The starting design was a 125-residue nanobody (VHH) modelled against a SOUL heme-binding protein from Flavobacteriales. Residues were numbered sequentially along each chain, not by an antibody scheme. Every structure and outcome here came from a computer prediction, and none from an experiment.

Target sequence: MYKYLFLLFSLIMFAQKYETQKYEVINKLDDFEIRYYPPAIKAKVSSGGNFSKLFKYISGNNEKNEKIAMTTPVYMSRKDEKITMEFVMPSKYSEKNMVPPNDKDIVLYRSIPGYYASITFGGYASVKKVNYYYDLLLNKIKDSELVVVGREPISLSYNSPYKVFNRRNEVLVEIEYKEN

Starting binder sequence: EVQLVESGGGLVQPGGSLRLSCAASGFTISDYYVAWFRQAPGKEREGVSGIYPSSGKAYYADSVKGRFTISSDNAKNTVYLQMNSLRPEDTAVYYCARIPLNPFSRPLFEEQLYWGKGTLVTVSS

Co-folded model of the target and the binder:
Amino acid sequence: MYKYLFLLFSLIMFAQKYETQKYEVINKLDDFEIRYYPPAIKAKVSSGGNFSKLFKYISGNNEKNEKIAMTTPVYMSRKDEKITMEFVMPSKYSEKNMVPPNDKDIVLYRSIPGYYASITFGGYASVKKVNYYYDLLLNKIKDSELVVVGREPISLSYNSPYKVFNRRNEVLVEIEYKEN
Amino acid sequence: EVQLVESGGGLVQPGGSLRLSCAASGFTISDYYVAWFRQAPGKEREGVSGIYPSSGKAYYADSVKGRFTISSDNAKNTVYLQMNSLRPEDTAVYYCARIPLNPFSRPLFEEQLYWGKGTLVTVSS
């Protein structure tokens, strides 16, 4: 009996599906996409221990002691050797029902809508891979006669460490995009 | 100190078999998810198979499903990869890795997984 219970728990955990941040695909050019991202509520930390702080926040370290569902992707960017990490709040949250964090290092904000170019890659991300795909993405943007607005690559992670195959990572760069 | 030591690699002809071992020390494998990765020359490291040693539940990349079998011996704190019907494209350095149980409590980058040193598998006529 315990064997089957453990097996069921393992299957459920491995098959756990997270809400994914919504975006619109404007155009798909070979191996990259041009996307429109509508506003989303995000929780951001730019200090040390950023993942632990964000995870504690969604686990109940907030003014309501409320558990907040994990979503994908997790945003990571680097500026001056510091890593900024962001969680996207589930779509049911808005400025009206946001749950204030107890940790003062966490900044809740509503993102500015915008256009982005993305490139997808597999495996586990690394600093070297992110830099490689960032360079590749910049070349594709230039070849498409689009203009980069962002100053730094954004790395997106969609999978838990348990998924060792068919992993989805992306590099995202803000661009200027004119619709008709 | 957390250590993973891979062994069992070597030269084998196409269609042959090898059994890789991943001996773990400094932690109990039944408390973790343990996985095999491989890296061929000039290519990125890719996941091959993973196991929850506590339940024995195993997962496989499509490219190896039906040919490779992952298993564990919890008493020996060791994970195995039985590789059958080997093909030249299976030629790679094979690595064992320990994966955190909480996917969001620790870093999301590859360089922050616990890796072994690897064992070379060459499949050639």

The binder sat against two loops of the target, using both its CDRs and its framework. In one loop, the target's Y162 was surrounded by the binder's Y33, I99, L101 and P103. The target's V164 lay against framework residues A35 and F37 and shared a backbone hydrogen bond with G47, while its F165 met the binder's Y59 and A61.

In the other loop, the target's Y124, A125 and S126 were covered by F109, E110, E111 and L113 of CDR3. The binder's E44 and E110 formed salt bridges with K129 in the adjoining target helix. Elsewhere in CDR3, F104 reached the target's F51, F55 and M70. This design served as the first reference, the best design so far against which a trial was compared.

Trial 1 made F109M in CDR3, and the predicted effect on binding was negative. The phenylalanine had rested on the target's M76, A125 and S126. With methionine, the binder could not be placed with confidence, so there were no new contacts to examine. Methionine is also hydrophobic, but its unbranched, flexible chain may have filled this space less definitely. The reference kept F109.

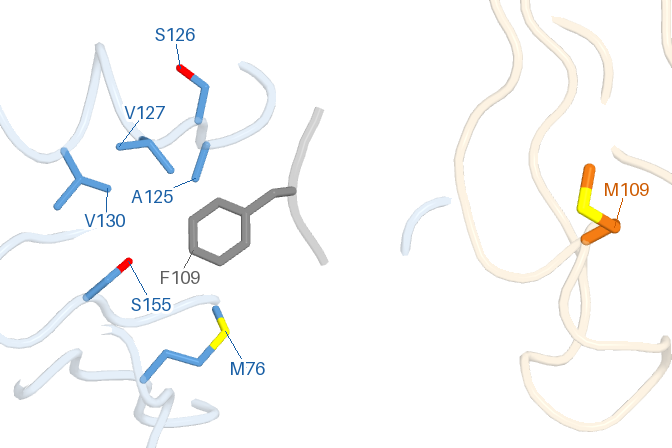
F109M overlaid on the earlier design's pose near the target's M76, A125 and S126, with the old side chain in gray, the new one in orange and target residues in blue. Only one of the repeated predictions is pictured each time, with dashes for its possible hydrogen bonds; the text counts only contacts that most of the models share.

Following L113M in trial 2, the complex was predicted to be less stable. L113, late in CDR3, had packed against the ring of the target's Y124, along with the binder's F37 and E110. The methionine variant yielded no reliable binding mode. A compact, branched side chain probably suited that shared surface better than a longer, more mobile one, and leucine stayed.

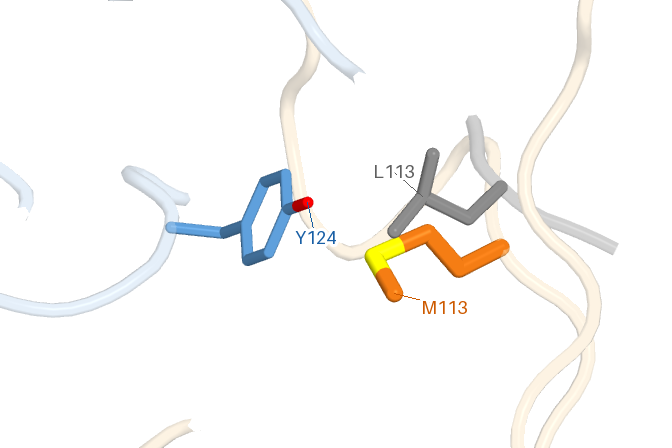
L113M beside the target's Y124.

Trial 3 combined Y59R in CDR2 with F109L in CDR3, and the pair was predicted to make a better binder than the reference. R59 lay against the target's F14 and F165, as the tyrosine had. Arginine can do this by laying its aliphatic stem and flat guanidinium group along aromatic rings. L109 kept the contact with the target's A125 but gave up M76 and S126, while the nearby binder residue P107 came to rest on the target's F51 and V74.

The smaller leucine may have let CDR3 settle differently while offering a firmer shape than methionine had. Neither substitution was tested alone, however, so the gain belonged to the pair. Both were carried into the new reference.

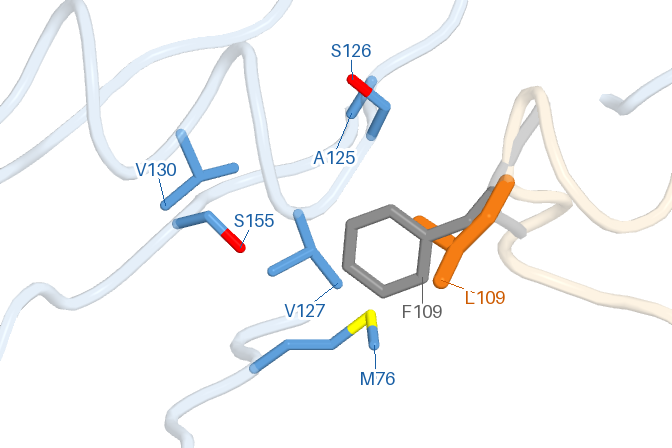
F109L with the target's M76, A125, S126 and neighboring residues.

Trial 4 introduced I99Y, which in terms of predicted binding was a large step backward. I99, near the start of CDR3, had packed against the target's P161 and Y162. With tyrosine there, the prediction no longer settled on a trustworthy arrangement. Several binder side chains already crowded around Y162, and the likely difficulty was fitting a large, rigid ring where isoleucine had been. I99 was retained.

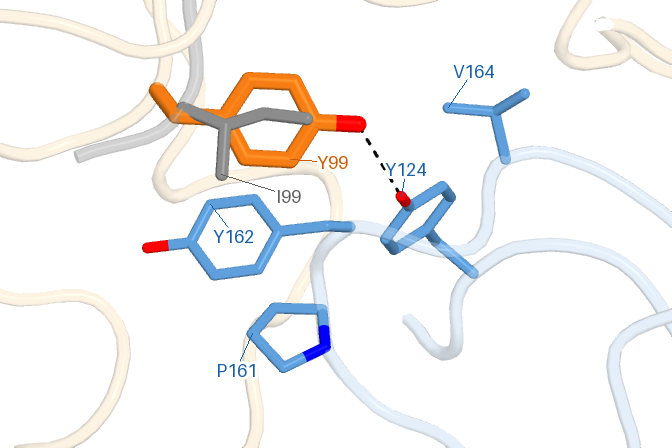
I99Y among the target's Y124, P161, Y162 and V164.

In trial 5, the P107E variant was compared with the reference, and its predicted binding was worse. The proline had occupied a largely nonpolar target patch made of F51, V74, M76, M85 and S157. Glutamate made no consistent contact with the target, and a new contact between the binder's L109 and the target's S126 did not make up for it. A carboxylate is costly to bury against such residues, and removing proline may also have loosened the CDR3 backbone. The substitution was dropped.

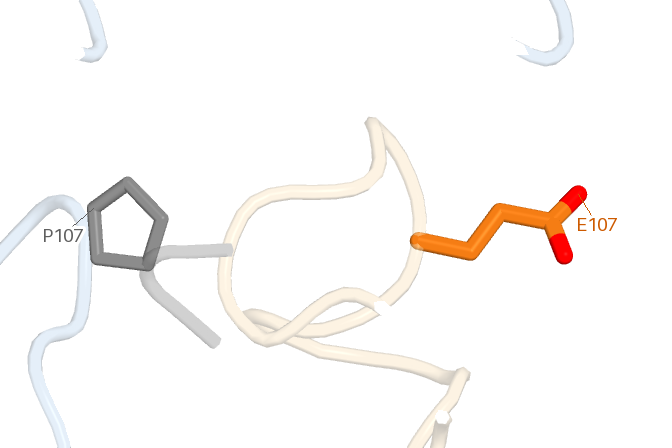
P107E, with the old binder overlaid on the new pose and no target residue close enough to be drawn.

With K57M in trial 6, the binder was predicted to hold the target much less tightly. This CDR2 lysine had only grazed the target's L11, yet the methionine variant had no dependable placement on the target. Such a slight contact did not explain so large a loss. The lysine remained.

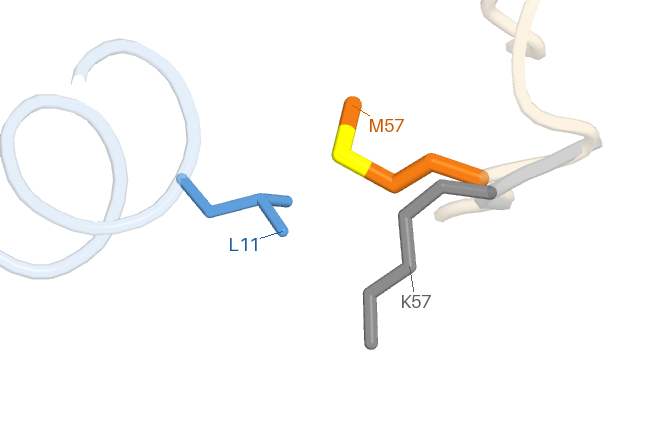
K57M overlaid on the earlier design's pose near the target's L11.

Trial 7 made K57Y, and the computed effect on binding was strongly negative. The lysine's marginal contact with the target's L11 again gave way to an uncertain complex. A flexible replacement and an aromatic one had now fared alike, which suggested that the charge or water-friendly character of lysine mattered, although the contacts did not show how. The reference was unchanged.

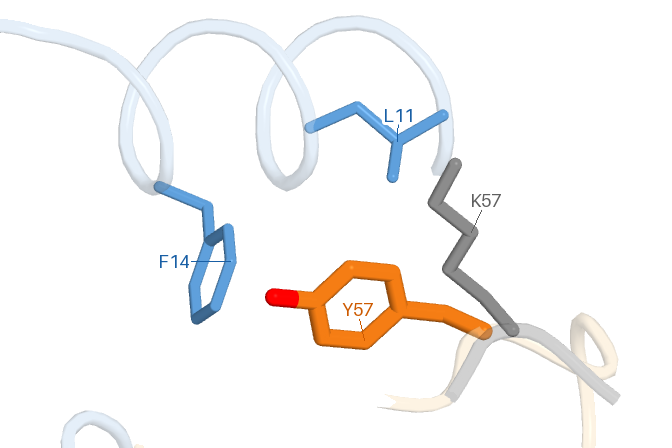
K57Y overlaid on the earlier design's pose near the target's L11 and F14.

Following S30I in trial 8, the modelled complex was more stable. Neither serine nor isoleucine at this CDR1 position touched the target consistently, and the differences appeared in CDR3. The binder's P103 gained the target's F55, and L108 gained M76. P107 picked up the target's P161 while leaving F51, V74 and M85. A β-branched residue might have influenced how the loops sat, but these mixed, indirect changes gave no clear cause for the improvement. I30 joined the reference.

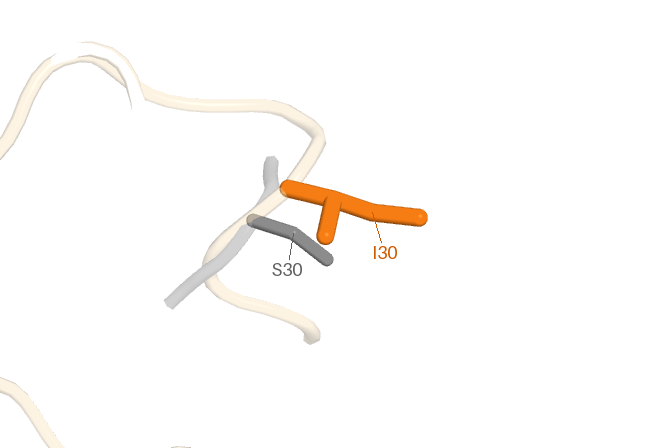
S30I, with no target residue close enough to be drawn.

Trial 9 tested N102D in CDR3, which was predicted to leave binding about the same as in the reference. Asparagine had only brushed the target's Y162, and aspartate did likewise. The two have nearly the same shape, and the added charge was presumably tolerated because the side chain was not buried against the target. With nothing gained, N102 was kept.

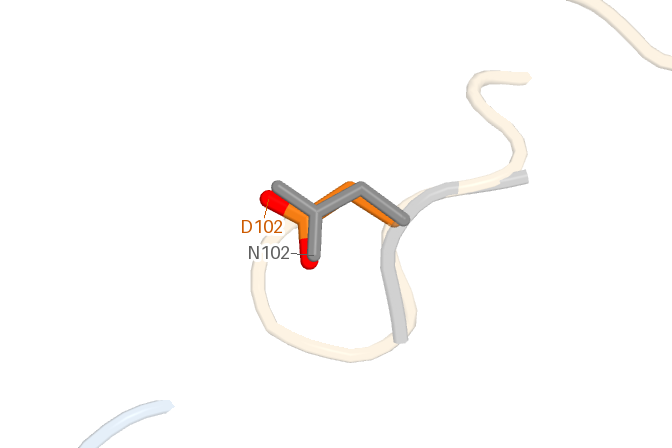
N102D, with no target residue near enough to be shown.

Trial 10 made P107D, a large step backward in terms of predicted binding. In the current reference, the proline lay against the target's P161. Aspartate held no lasting contact, and the damage spread to its binder neighbors: L108 lost the target's M76 and M85, and L109 lost M76. As with glutamate, an acidic group seemed ill suited to this nonpolar surface, and the loss of proline's backbone constraint may have let the adjacent leucines drift. P107 stayed.

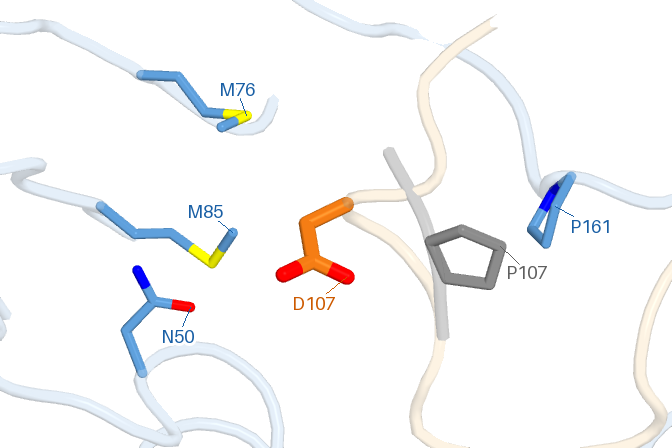
P107D with the target's N50, M76, M85 and P161.

In trial 11, the Q112E variant was set against the reference, and its predicted binding was better. Neither residue at this CDR3 position made steady contact with the target. Elsewhere, the binder's N102 gained hydrogen bonds to the target's Y162 through both backbone and side chain, and F104 gained F51. In exchange, the salt bridge from the binder's E44 to the target's K129 disappeared, as did the contacts of I99 with P161 and P103 with F55.

The extra negative charge may have complemented the lysines of the target helix around K129, or it may have shifted CDR3, but no direct contact confirmed either idea. E112 was carried forward in the new reference.

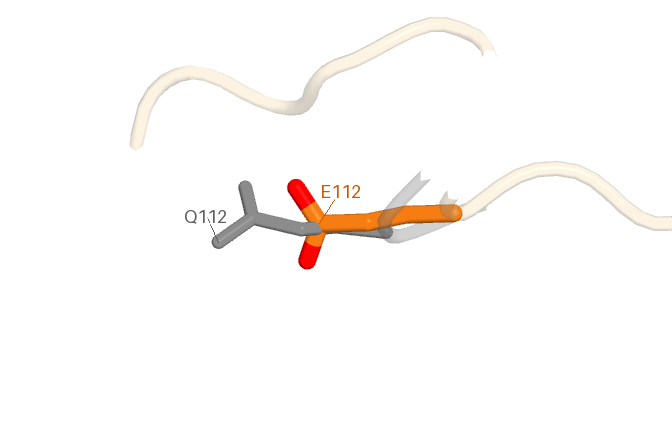
Q112E, with no target residue close enough to be drawn.

With I99D in trial 12, the binder was expected to bind far less tightly. Isoleucine had packed on the target's Y162, and the aspartate variant produced no credible docking. Aspartate removed hydrophobic surface and brought a charge next to an aromatic ring. Taken with I99Y, this suggested a position that needed both nonpolar character and moderate size. Isoleucine was kept.

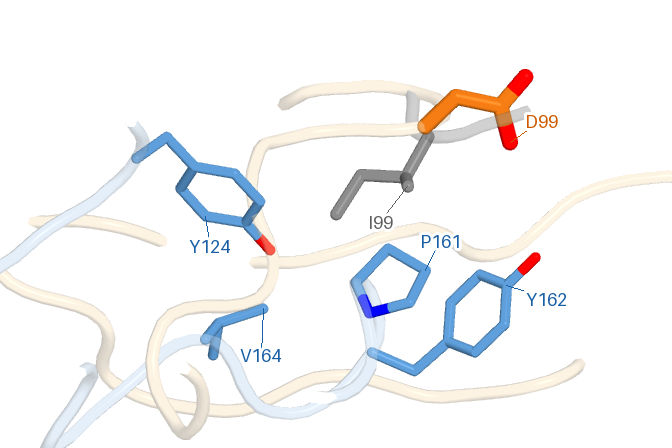
I99D overlaid on the earlier design's pose among the target's Y124, P161, Y162 and V164.

Trial 13 paired Y52M in CDR2 with P107I in CDR3, and their predicted effect on binding was strongly negative. Y52 had rested against the target's Y162, whereas M52 lay against the target's S10 and L11. P107, which in this reference covered the target's F51, V74 and S157, became an isoleucine that merely skimmed P161. The binder also lost a hydrogen bond from N102 to Y162 and the packing of F104 on F51. Contacts had thinned at two parts of the site, so the loss could not be assigned to one substitution. Neither was adopted.

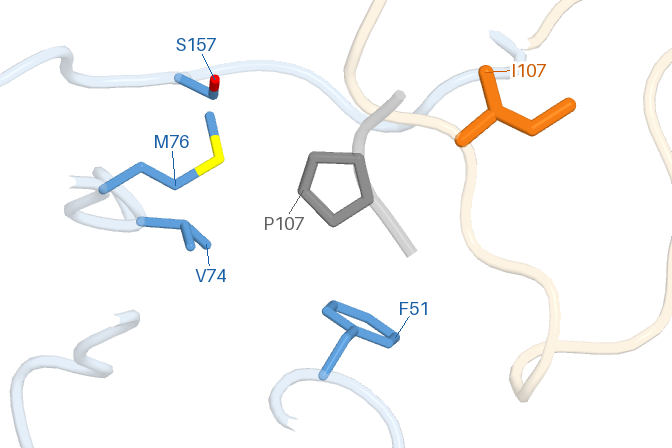
P107I with the target's F51, V74, M76 and S157.

Following P107I together with L109F in trial 14, the complex was predicted to be much less stable. This time I107 did reach the target's F51, V74 and M76. F109, the starting residue restored, spread over the target's M76, A125, S126 and V127, where leucine had touched only A125. However, the binder again lost the N102 hydrogen bond to Y162 and the F104 contact with F51, and its E110 no longer packed on the target's Y124.

More local packing thus came with a poorer interface overall, perhaps because the bulkier pair displaced the rest of CDR3. Both trials containing P107I had fared badly, which pointed to a role for proline's shape, although isoleucine was never tested alone. The reference kept P107 and L109.

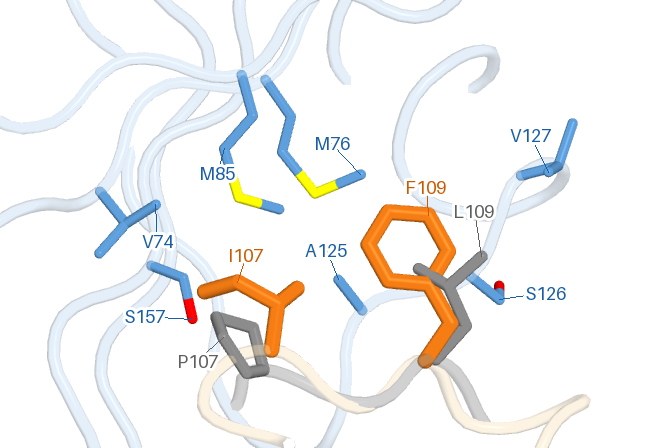
P107I and L109F with target residues including V74, M76, A125, S126 and V127.

Trial 15 made L101T in CDR3, which was predicted to give a poorer binder than the reference. Leucine had packed against the target's Y162, and the shorter, more polar threonine scarcely reached it. The binder regained the E44 salt bridge to K129 and the I99 contact with P161, but it lost the E110 salt bridge to K129 and an N102 hydrogen bond to Y162. Thinner cover over Y162 was a plausible cause of the decline. L101 was retained.

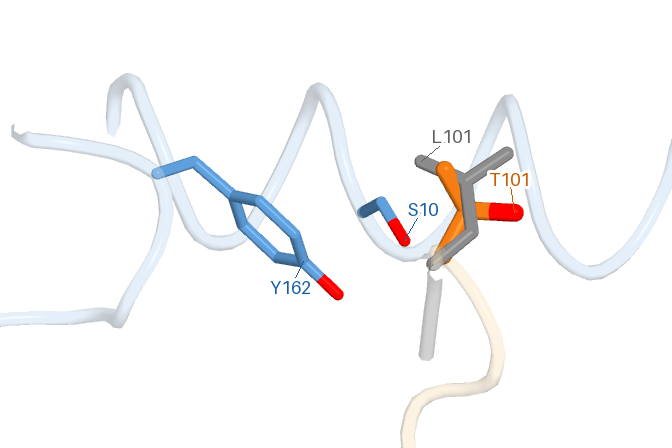
L101T near the target's S10 and Y162, with the old binder overlaid on the new pose.

Trial 16 introduced F104Y in CDR3, which in terms of predicted binding was neither a gain nor a loss. Both rings packed on F51, S52 and F55 of a target helix. The added hydroxyl apparently had room but found no partner that improved the fit. The reference kept F104.

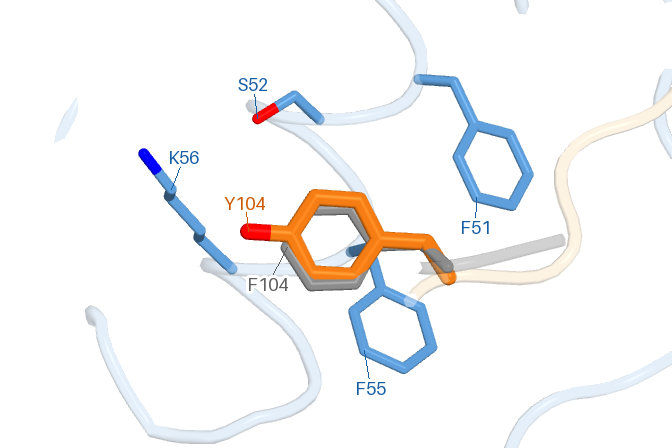
F104Y with the target's F51, S52, F55 and K56.

The best design overall was the one from trial 11, carrying S30I, Y59R, F109L and Q112E. It was predicted to bind far better than the starting design, and its interface was modelled with confidence.

Final binder sequence: EVQLVESGGGLVQPGGSLRLSCAASGFTIIDYYVAWFRQAPGKEREGVSGIYPSSGKARYADSVKGRFTISSDNAKNTVYLQMNSLRPEDTAVYYCARIPLNPFSRPLLEEELYWGKGTLVTVSS

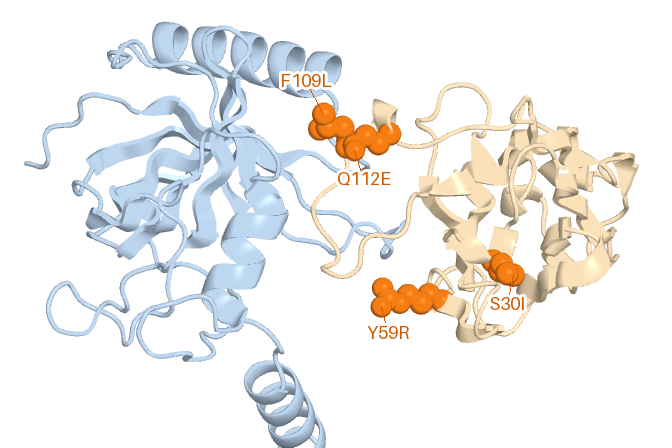
The whole final complex, with the target in pale blue, the binder in pale orange and the side chains that differ from the start as orange spheres.

The predictions favored a binder that enclosed the target's Y162, with tyrosines at 33 and 52, medium-sized nonpolar side chains at 99 and 101, and hydrogen bonds from Y33, the P100 backbone and N102. Next to this, the binder's A35, F37 and G47 held the target's V164, and R59 and A61 covered F165, although the framework positions were never varied. Around the target's Y124 to K129, the favored design placed leucines at 109 and 113, with E110 and E111 supplying hydrogen bonds and E110 a salt bridge. The target's nonpolar surface around F51, F55 and V74 was best served by proline at 107 and an aromatic ring, phenylalanine or tyrosine, at 104. I30 and E112 helped without steady target contacts, and K57 mattered for reasons that remained unclear.

The predictions disfavored acidic residues at 99 or 107, a large ring at 99, a short polar residue at 101, methionine at 109 or 113, and methionine or tyrosine at 57. They also disfavored both combinations containing isoleucine at 107, including the one that added local packing while CDR3 lost contacts elsewhere.